A binder for this site has to cover a long, mostly helical surface on which greasy side chains alternate with charged and polar ones, so it must bury the former without stranding the latter. The target was a DUF2452 domain-containing protein from Betaproteobacteria, possibly just one domain of it, and the starting design was a 91-residue minibinder. All structures and binding outcomes here came from computer prediction, and none was measured at the bench.

Target sequence: MRIEDTDPARHAGIEYPMEVGAPVFAPIKVLEEKDKAVNVARQNAKLEYDRIMEQAEVLMKQARSLQARLDATEMVHSAKFSFNPLHGKTYHLYFDSRIGTNVLIQNGPDQWSCGIPDAWTYSMAVKKLGDSTWAIVEEDEVASSSLAVR

Starting design: PPPPEDPDELLEKMQAAIPGDPLLIQFVRIFKQLRRLARRLRRIPSQFSSRERRRIQKLIELLKRSMKRQPSLFFKYVRSLRRRRRRRRRR

Here is the predicted structure of the unmutated complex.
């Protein structure tokens, strides 16, 4: 008490210390209302967190899908080929070092009887989508397609 | 990587460069949403648990990486579309 009397700013102008040993007599209803308010605030925070994480997951998936579609489509558009690719079909991009550009080929890297031409470096498998853009094909899907041909 | 730029300036450049392609319009929409989410996450409420705050901090780092990479992909594709348009006009 004496310290608080000499420092009135300590309690924002109010000095009301509790003595040691006296039971804290807070009405049970007041404590229950504070507990309810904390629980509601925590529940609201958890709901907000879950919404943020769900929103972020969807958004990041969309961003990655669009990036992959832009990459694949740009690479096909800059590639050399003389056929009209079919919708839903998978094709393969190779880099041809002799002409300095990609080429789009039907054969995958495991489908060459004499091996890939020496000047070519395999790049990726791409699939033509219904809107005439392209998607990168995952390695597991390429391997499954090869096994199915057997 | 491209020179580091403010995400607001990058968005303005991307919007000014759109050639009307529906895929690029969707790309700009996603970039806007990434930026908005990253801005929202800068003020993490104190009511979040320590585990939740840690996961949000990792998410912020992922969003920053995505926003750094996307403009270069966008402009690479825009340039390829402009090259095709010039070839068609020349015949």

The binder's second and third helices, with the loop between them, lay along the target from around Arg42 to His77. Each trial altered the current lead, at first the starting design, and was compared with it.

Trial 1 made the substitutions R69K and Q70Y in the third helix, where binder Arg69 grazed target Gln67 and binder Gln70 grazed target Ala63 and Gln67. Affinity was expected to stay about the same, and the lead was kept. The lysine found no steady partner and the tyrosine only brushed target Leu66, so marginal contacts remained marginal.

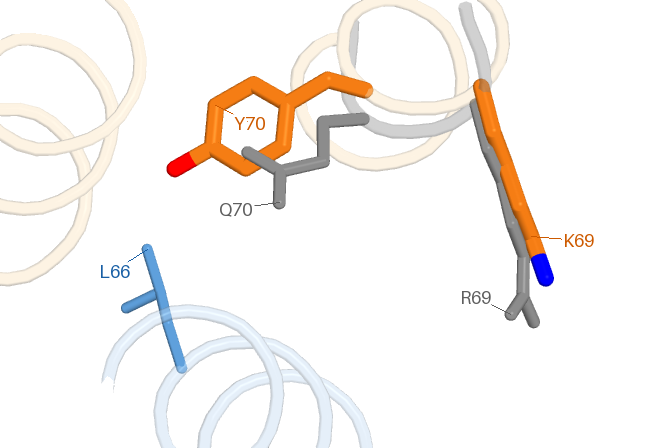
Q70Y and R69K near target Leu66, with the old binder laid onto the new pose; old side chains are gray, new ones orange and target residues blue. Only one of the repeated predictions is pictured each time, with dashes for its possible hydrogen bonds; the text goes by what most predictions agree on, which may be fewer bonds.

Trial 2 combined L41F and R55Y. Binder Leu41 had packed against target Ile52, and binder Arg55 against target Tyr49. The pair was expected to reduce affinity sharply and was dropped. No reliable pose emerged. The rings may have crowded this end of the interface, though neither could be blamed alone.

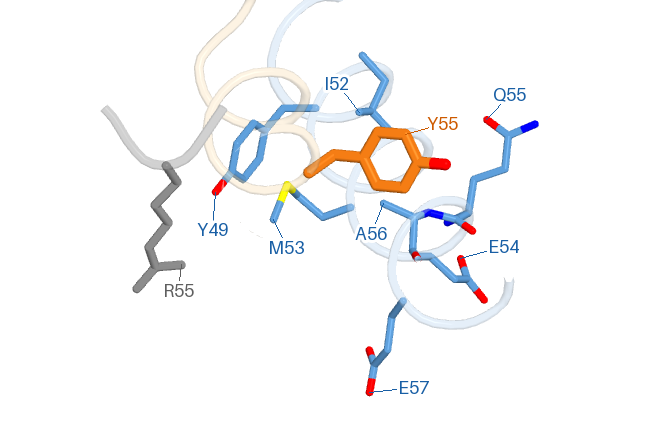
R55Y laid onto the earlier pose, near target Tyr49, Ile52 and Met53.

In trial 3, R40L came with L62M. Binder Arg40 had a salt bridge to target Glu48, a hydrogen bond to Gln55 and packing against Ile52, while binder Leu62 skimmed target Met60. Little change in affinity was expected, so the lead stood. The methionine still skimmed Met60, and the new leucine held no steady contact. Exposed polar bonds compete with water, which may explain why losing the arginine's cost so little.

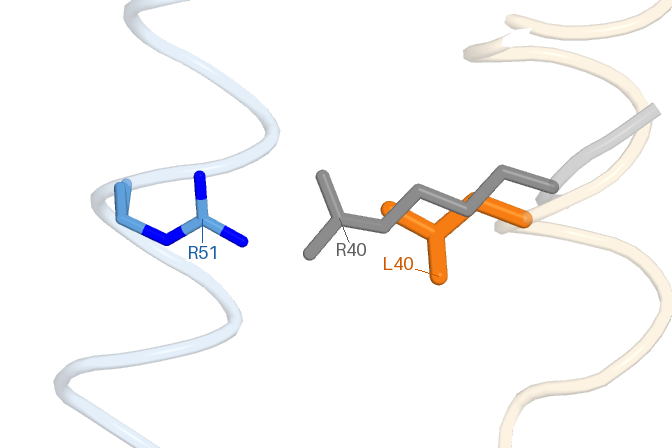
R40L beside target Arg51, with the old binder laid onto the new pose.

Trial 4 introduced L37W and R55F, replacing the leucine that rested on target Ala56 and the arginine on target Tyr49. A large reduction in affinity was expected, and both were discarded. The complex could not be modelled with confidence. A helix lying against an alanine has little clearance, so the tryptophan was plausibly too big, although the phenylalanine may have contributed.

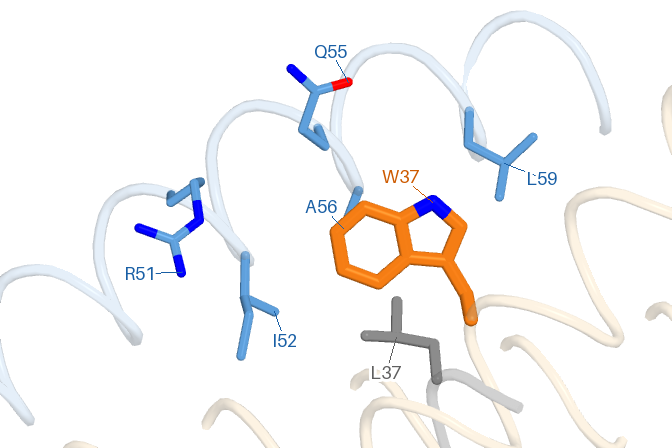
L37W among target Ile52, Gln55, Ala56 and Leu59.

Trial 5 tested Q33M and L73F, whose original residues packed against target Leu59 and Gln67, respectively. These were expected neither to enhance nor to reduce affinity appreciably, and were not kept. Both new side chains retained the old partners, so their hydrophobic surface apparently found little more to cover.

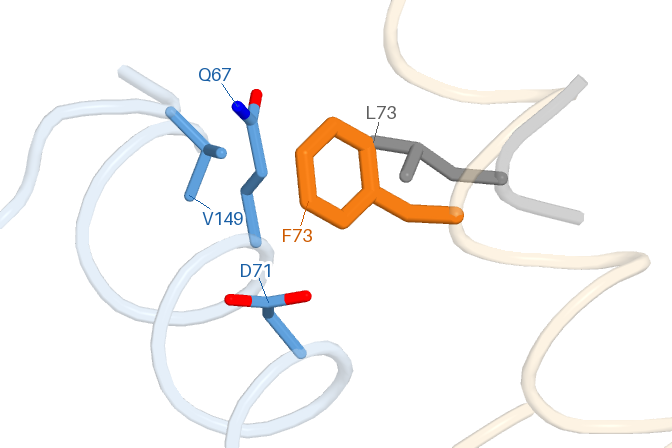
L73F with target Gln67, Asp71 and Val149.

Trial 6 paired R55W with L73K, again changing the binder's contacts with target Tyr49 and Gln67. Expected affinity hardly moved, and the lead stayed. The lysine kept Gln67 and added a salt bridge to target Asp71. The tryptophan only grazed Tyr49, which exchanged binder Phe48 and Glu52 for Leu41 and Ile44 as neighbours. Gains and losses may have cancelled, but position 55 could evidently accommodate a large ring.

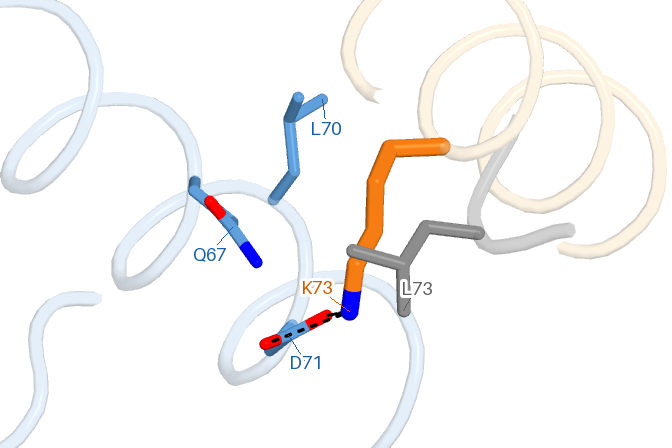
L73K with target Gln67, Leu70 and Asp71.

Trial 7 brought in L37R and S66R. The leucine had sat on target Ala56, and the serine lightly touched target Met60, Ala63 and Gln67. The arginines were expected to reduce affinity greatly and were set aside. With no dependable pose to inspect, one possible explanation was that long, charged side chains fitted poorly against these largely nonpolar patches.

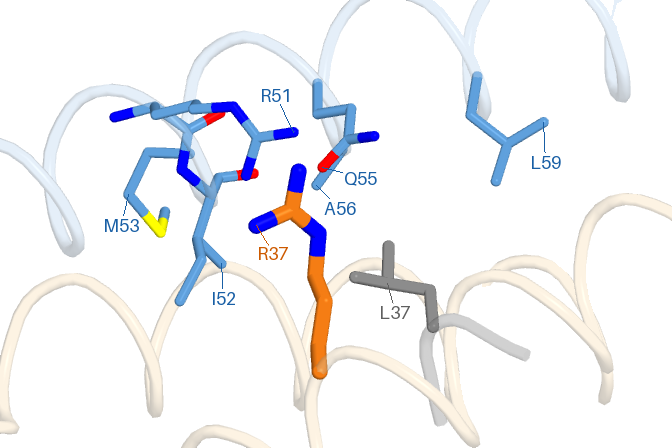
L37R laid onto the earlier pose, near target Ile52, Ala56 and Leu59.

Trial 8 applied L37I and R69Y to the binder residues that packed on target Ala56 and grazed target Gln67. No real shift in affinity was expected, leaving the lead in place. The isoleucine held Ala56 and also reached target Gln55, while the tyrosine made no lasting contact. Matching leucine's size and nonpolar character probably preserved the fit.

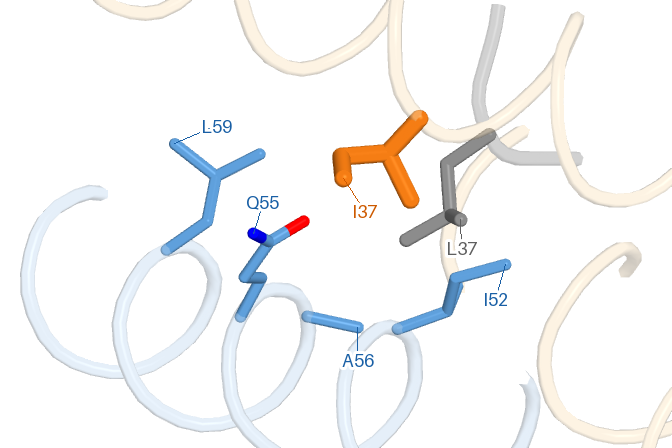
L37I among target Ile52, Gln55, Ala56 and Leu59.

Trial 9 made E52M and Y77N. Binder Glu52 had formed a salt bridge with target Arg42 and leaned on Tyr49, and binder Tyr77 covered target Leu70, Thr73 and Glu74. Together they were expected to reduce affinity severely, and neither was retained. The binder shifted, the methionine settled on target Met53 and Ala56, and the asparagine lost hold. Binder Gln47 also lost its backbone hydrogen bond to Arg42. Weakening both ends of the interface at once probably let it slide.

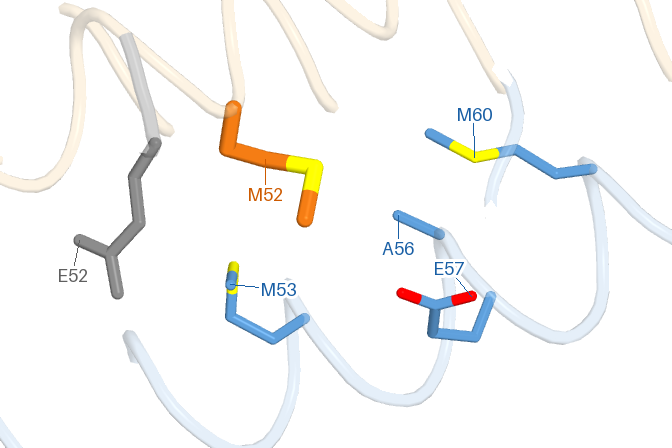
E52M near target Met53 and Ala56, with the old binder laid onto the new pose.

In trial 10, R55A and L59E replaced binder residues packed against target Tyr49 and Ala56, respectively. Affinity was expected to be roughly unchanged, and the lead remained. The alanine had no stable contact, suggesting that the arginine was dispensable. The glutamate lay against target Met53, perhaps with its charged tip still in water.

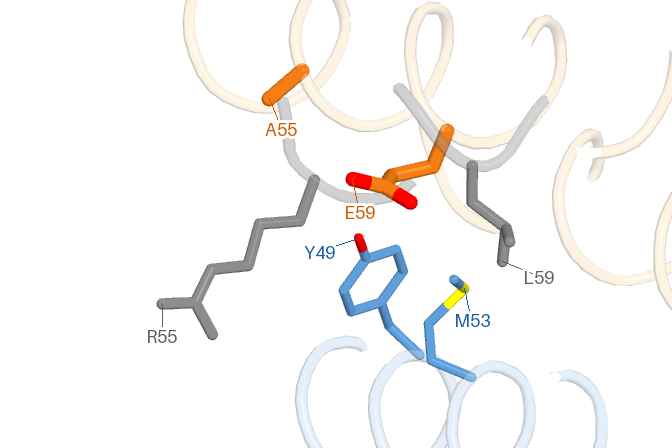
L59E and R55A near target Tyr49 and Met53, with the old binder laid onto the new pose.

Trial 11 joined R40Y to P45R. The arginine had engaged target Glu48, Ile52 and Gln55, and the loop proline just brushed Glu48. The variant was expected to bind about as well as the lead and was not adopted. The tyrosine kept only Ile52, and the new arginine found no steady partner. Once more, the salt bridge seemed to matter little.

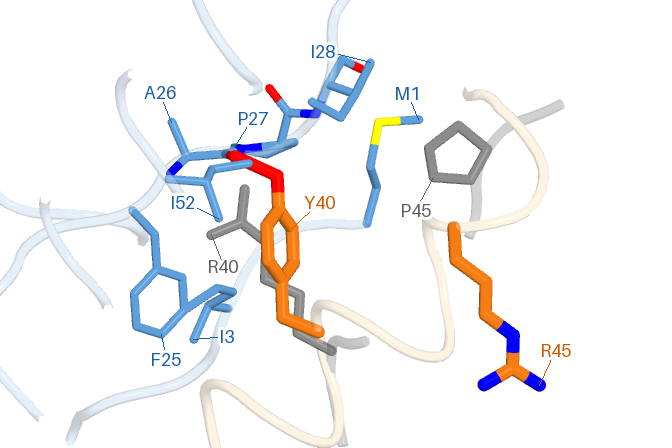
R40Y and P45R with target residues including Ile52, the old binder laid onto the new pose.

Trial 12 introduced L23F and S66T. Binder Leu23 had packed against target Leu66, Leu70 and Thr133, and binder Ser66 skimmed target Met60, Ala63 and Gln67. This pair was expected to enhance affinity, and the variant became the current lead. The phenylalanine kept the leucine's partners and added target Arg69, while the threonine and binder Leu62 now packed on Met60. A broader ring and an extra methyl group may each have buried more nonpolar surface, but their shares could not be separated.

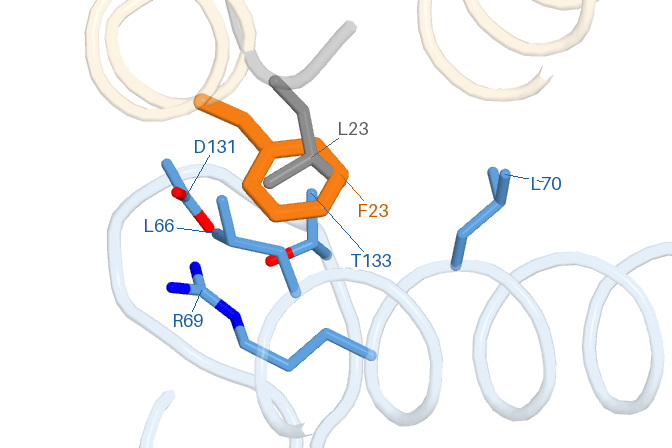
L23F among target Leu66, Arg69, Leu70, Asp131 and Thr133.

Trial 13 tested L37E and S80D. In the current lead, the leucine packed on target Ala56 and Leu59, and the serine hydrogen-bonded to target Glu74. A steep fall in affinity was expected, so both were rejected. The pose moved, leaving the glutamate just grazing target Ile52 and the aspartate without a steady contact. Burying a charge at position 37 and placing an acid near Glu74 were both plausible causes.

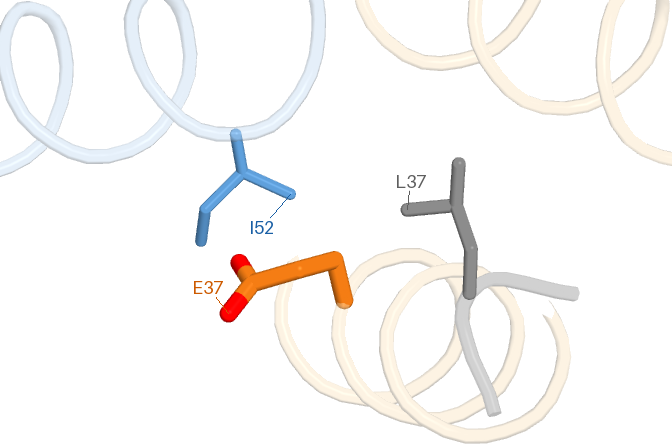
L37E near target Ile52, with the old binder laid onto the new pose.

Trial 14 combined P71A and S80F. The proline had no steady target contact, and the serine was bonded to target Glu74. The substitutions were expected to enhance affinity, and both passed into the current lead. The phenylalanine packed against target Thr73 and His77, while the alanine stayed clear of the target. The ring may have offered more than the lost hydrogen bond, and removing a proline may have steadied the third helix, but neither was tested alone.

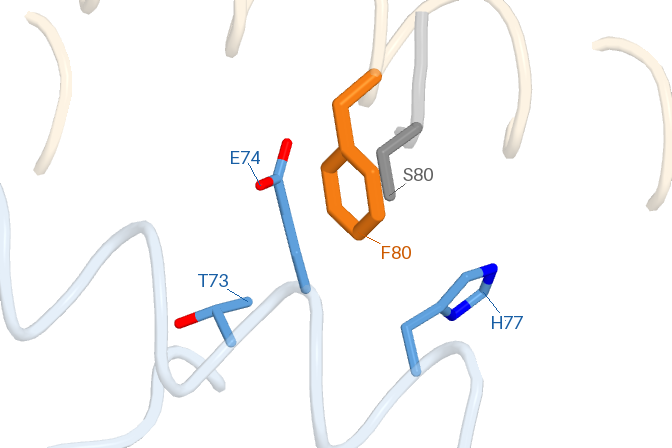
S80F with target Thr73, Glu74 and His77.

Trial 15 made R40G and L59V. Binder Arg40 still engaged target Glu48, Ile52 and Gln55, and binder Leu59 now lay on target Tyr49 and Met53. Expected affinity was much the same, and the current lead was kept. The glycine merely skimmed Ile52 and the valine retained Met53. Binder Arg36 picked up a hydrogen bond to Gln55, possibly compensating.

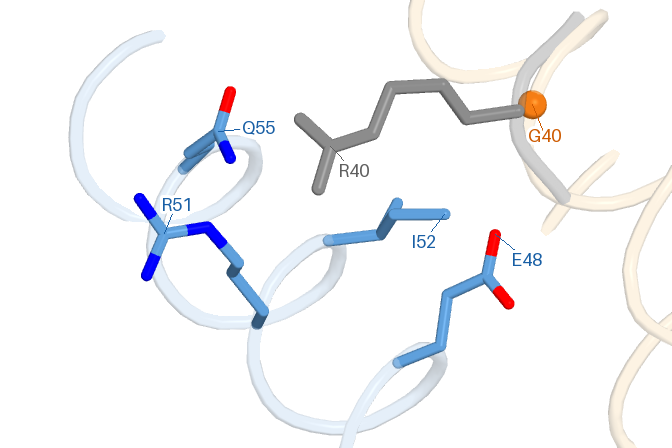
R40G near target Glu48, Arg51, Ile52 and Gln55.

The best design overall came from trial 14 and carried L23F, S66T, P71A and S80F. It was expected to bind far more strongly than the starting design, and its interface was modelled with confidence.

Final design: PPPPEDPDELLEKMQAAIPGDPFLIQFVRIFKQLRRLARRLRRIPSQFSSRERRRIQKLIELLKRTMKRQASLFFKYVRFLRRRRRRRRRR

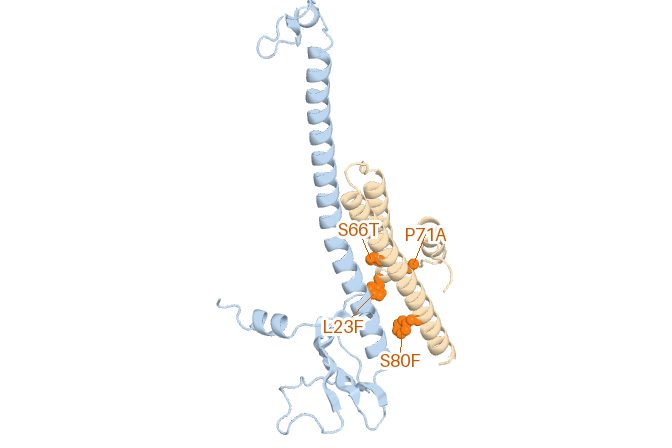
The final complex, with the target pale blue, the binder pale orange and side chains that differ from the start as orange spheres.

The predictions favored a continuous nonpolar stripe along the target's helices. Binder Phe23, Phe27 and Ile30 gathered around target Leu66, binder Leu34, Leu37 and Leu41 covered the stretch from target Leu59 to Tyr49, and binder Phe48 lay by target Ala45. The improved variants paired aromatic rings at binder position 23, against target Leu66 and Leu70, and position 80, against target Thr73 and His77, with threonine at 66 and alanine at 71. Binder position 37, facing target Ala56, appeared to need a compact aliphatic side chain, while positions 40, 55, 59, 69 and 73 tolerated varied replacements.

Although every substitution was tested alongside another, the predictions argued against bulk or charge at binder position 37 and against losing binder Glu52 and Tyr77 together. They also advised caution with phenylalanine at 41, arginine at 66 and aspartate at 80. Overall, they favored well-fitted nonpolar packing over additional exposed salt bridges.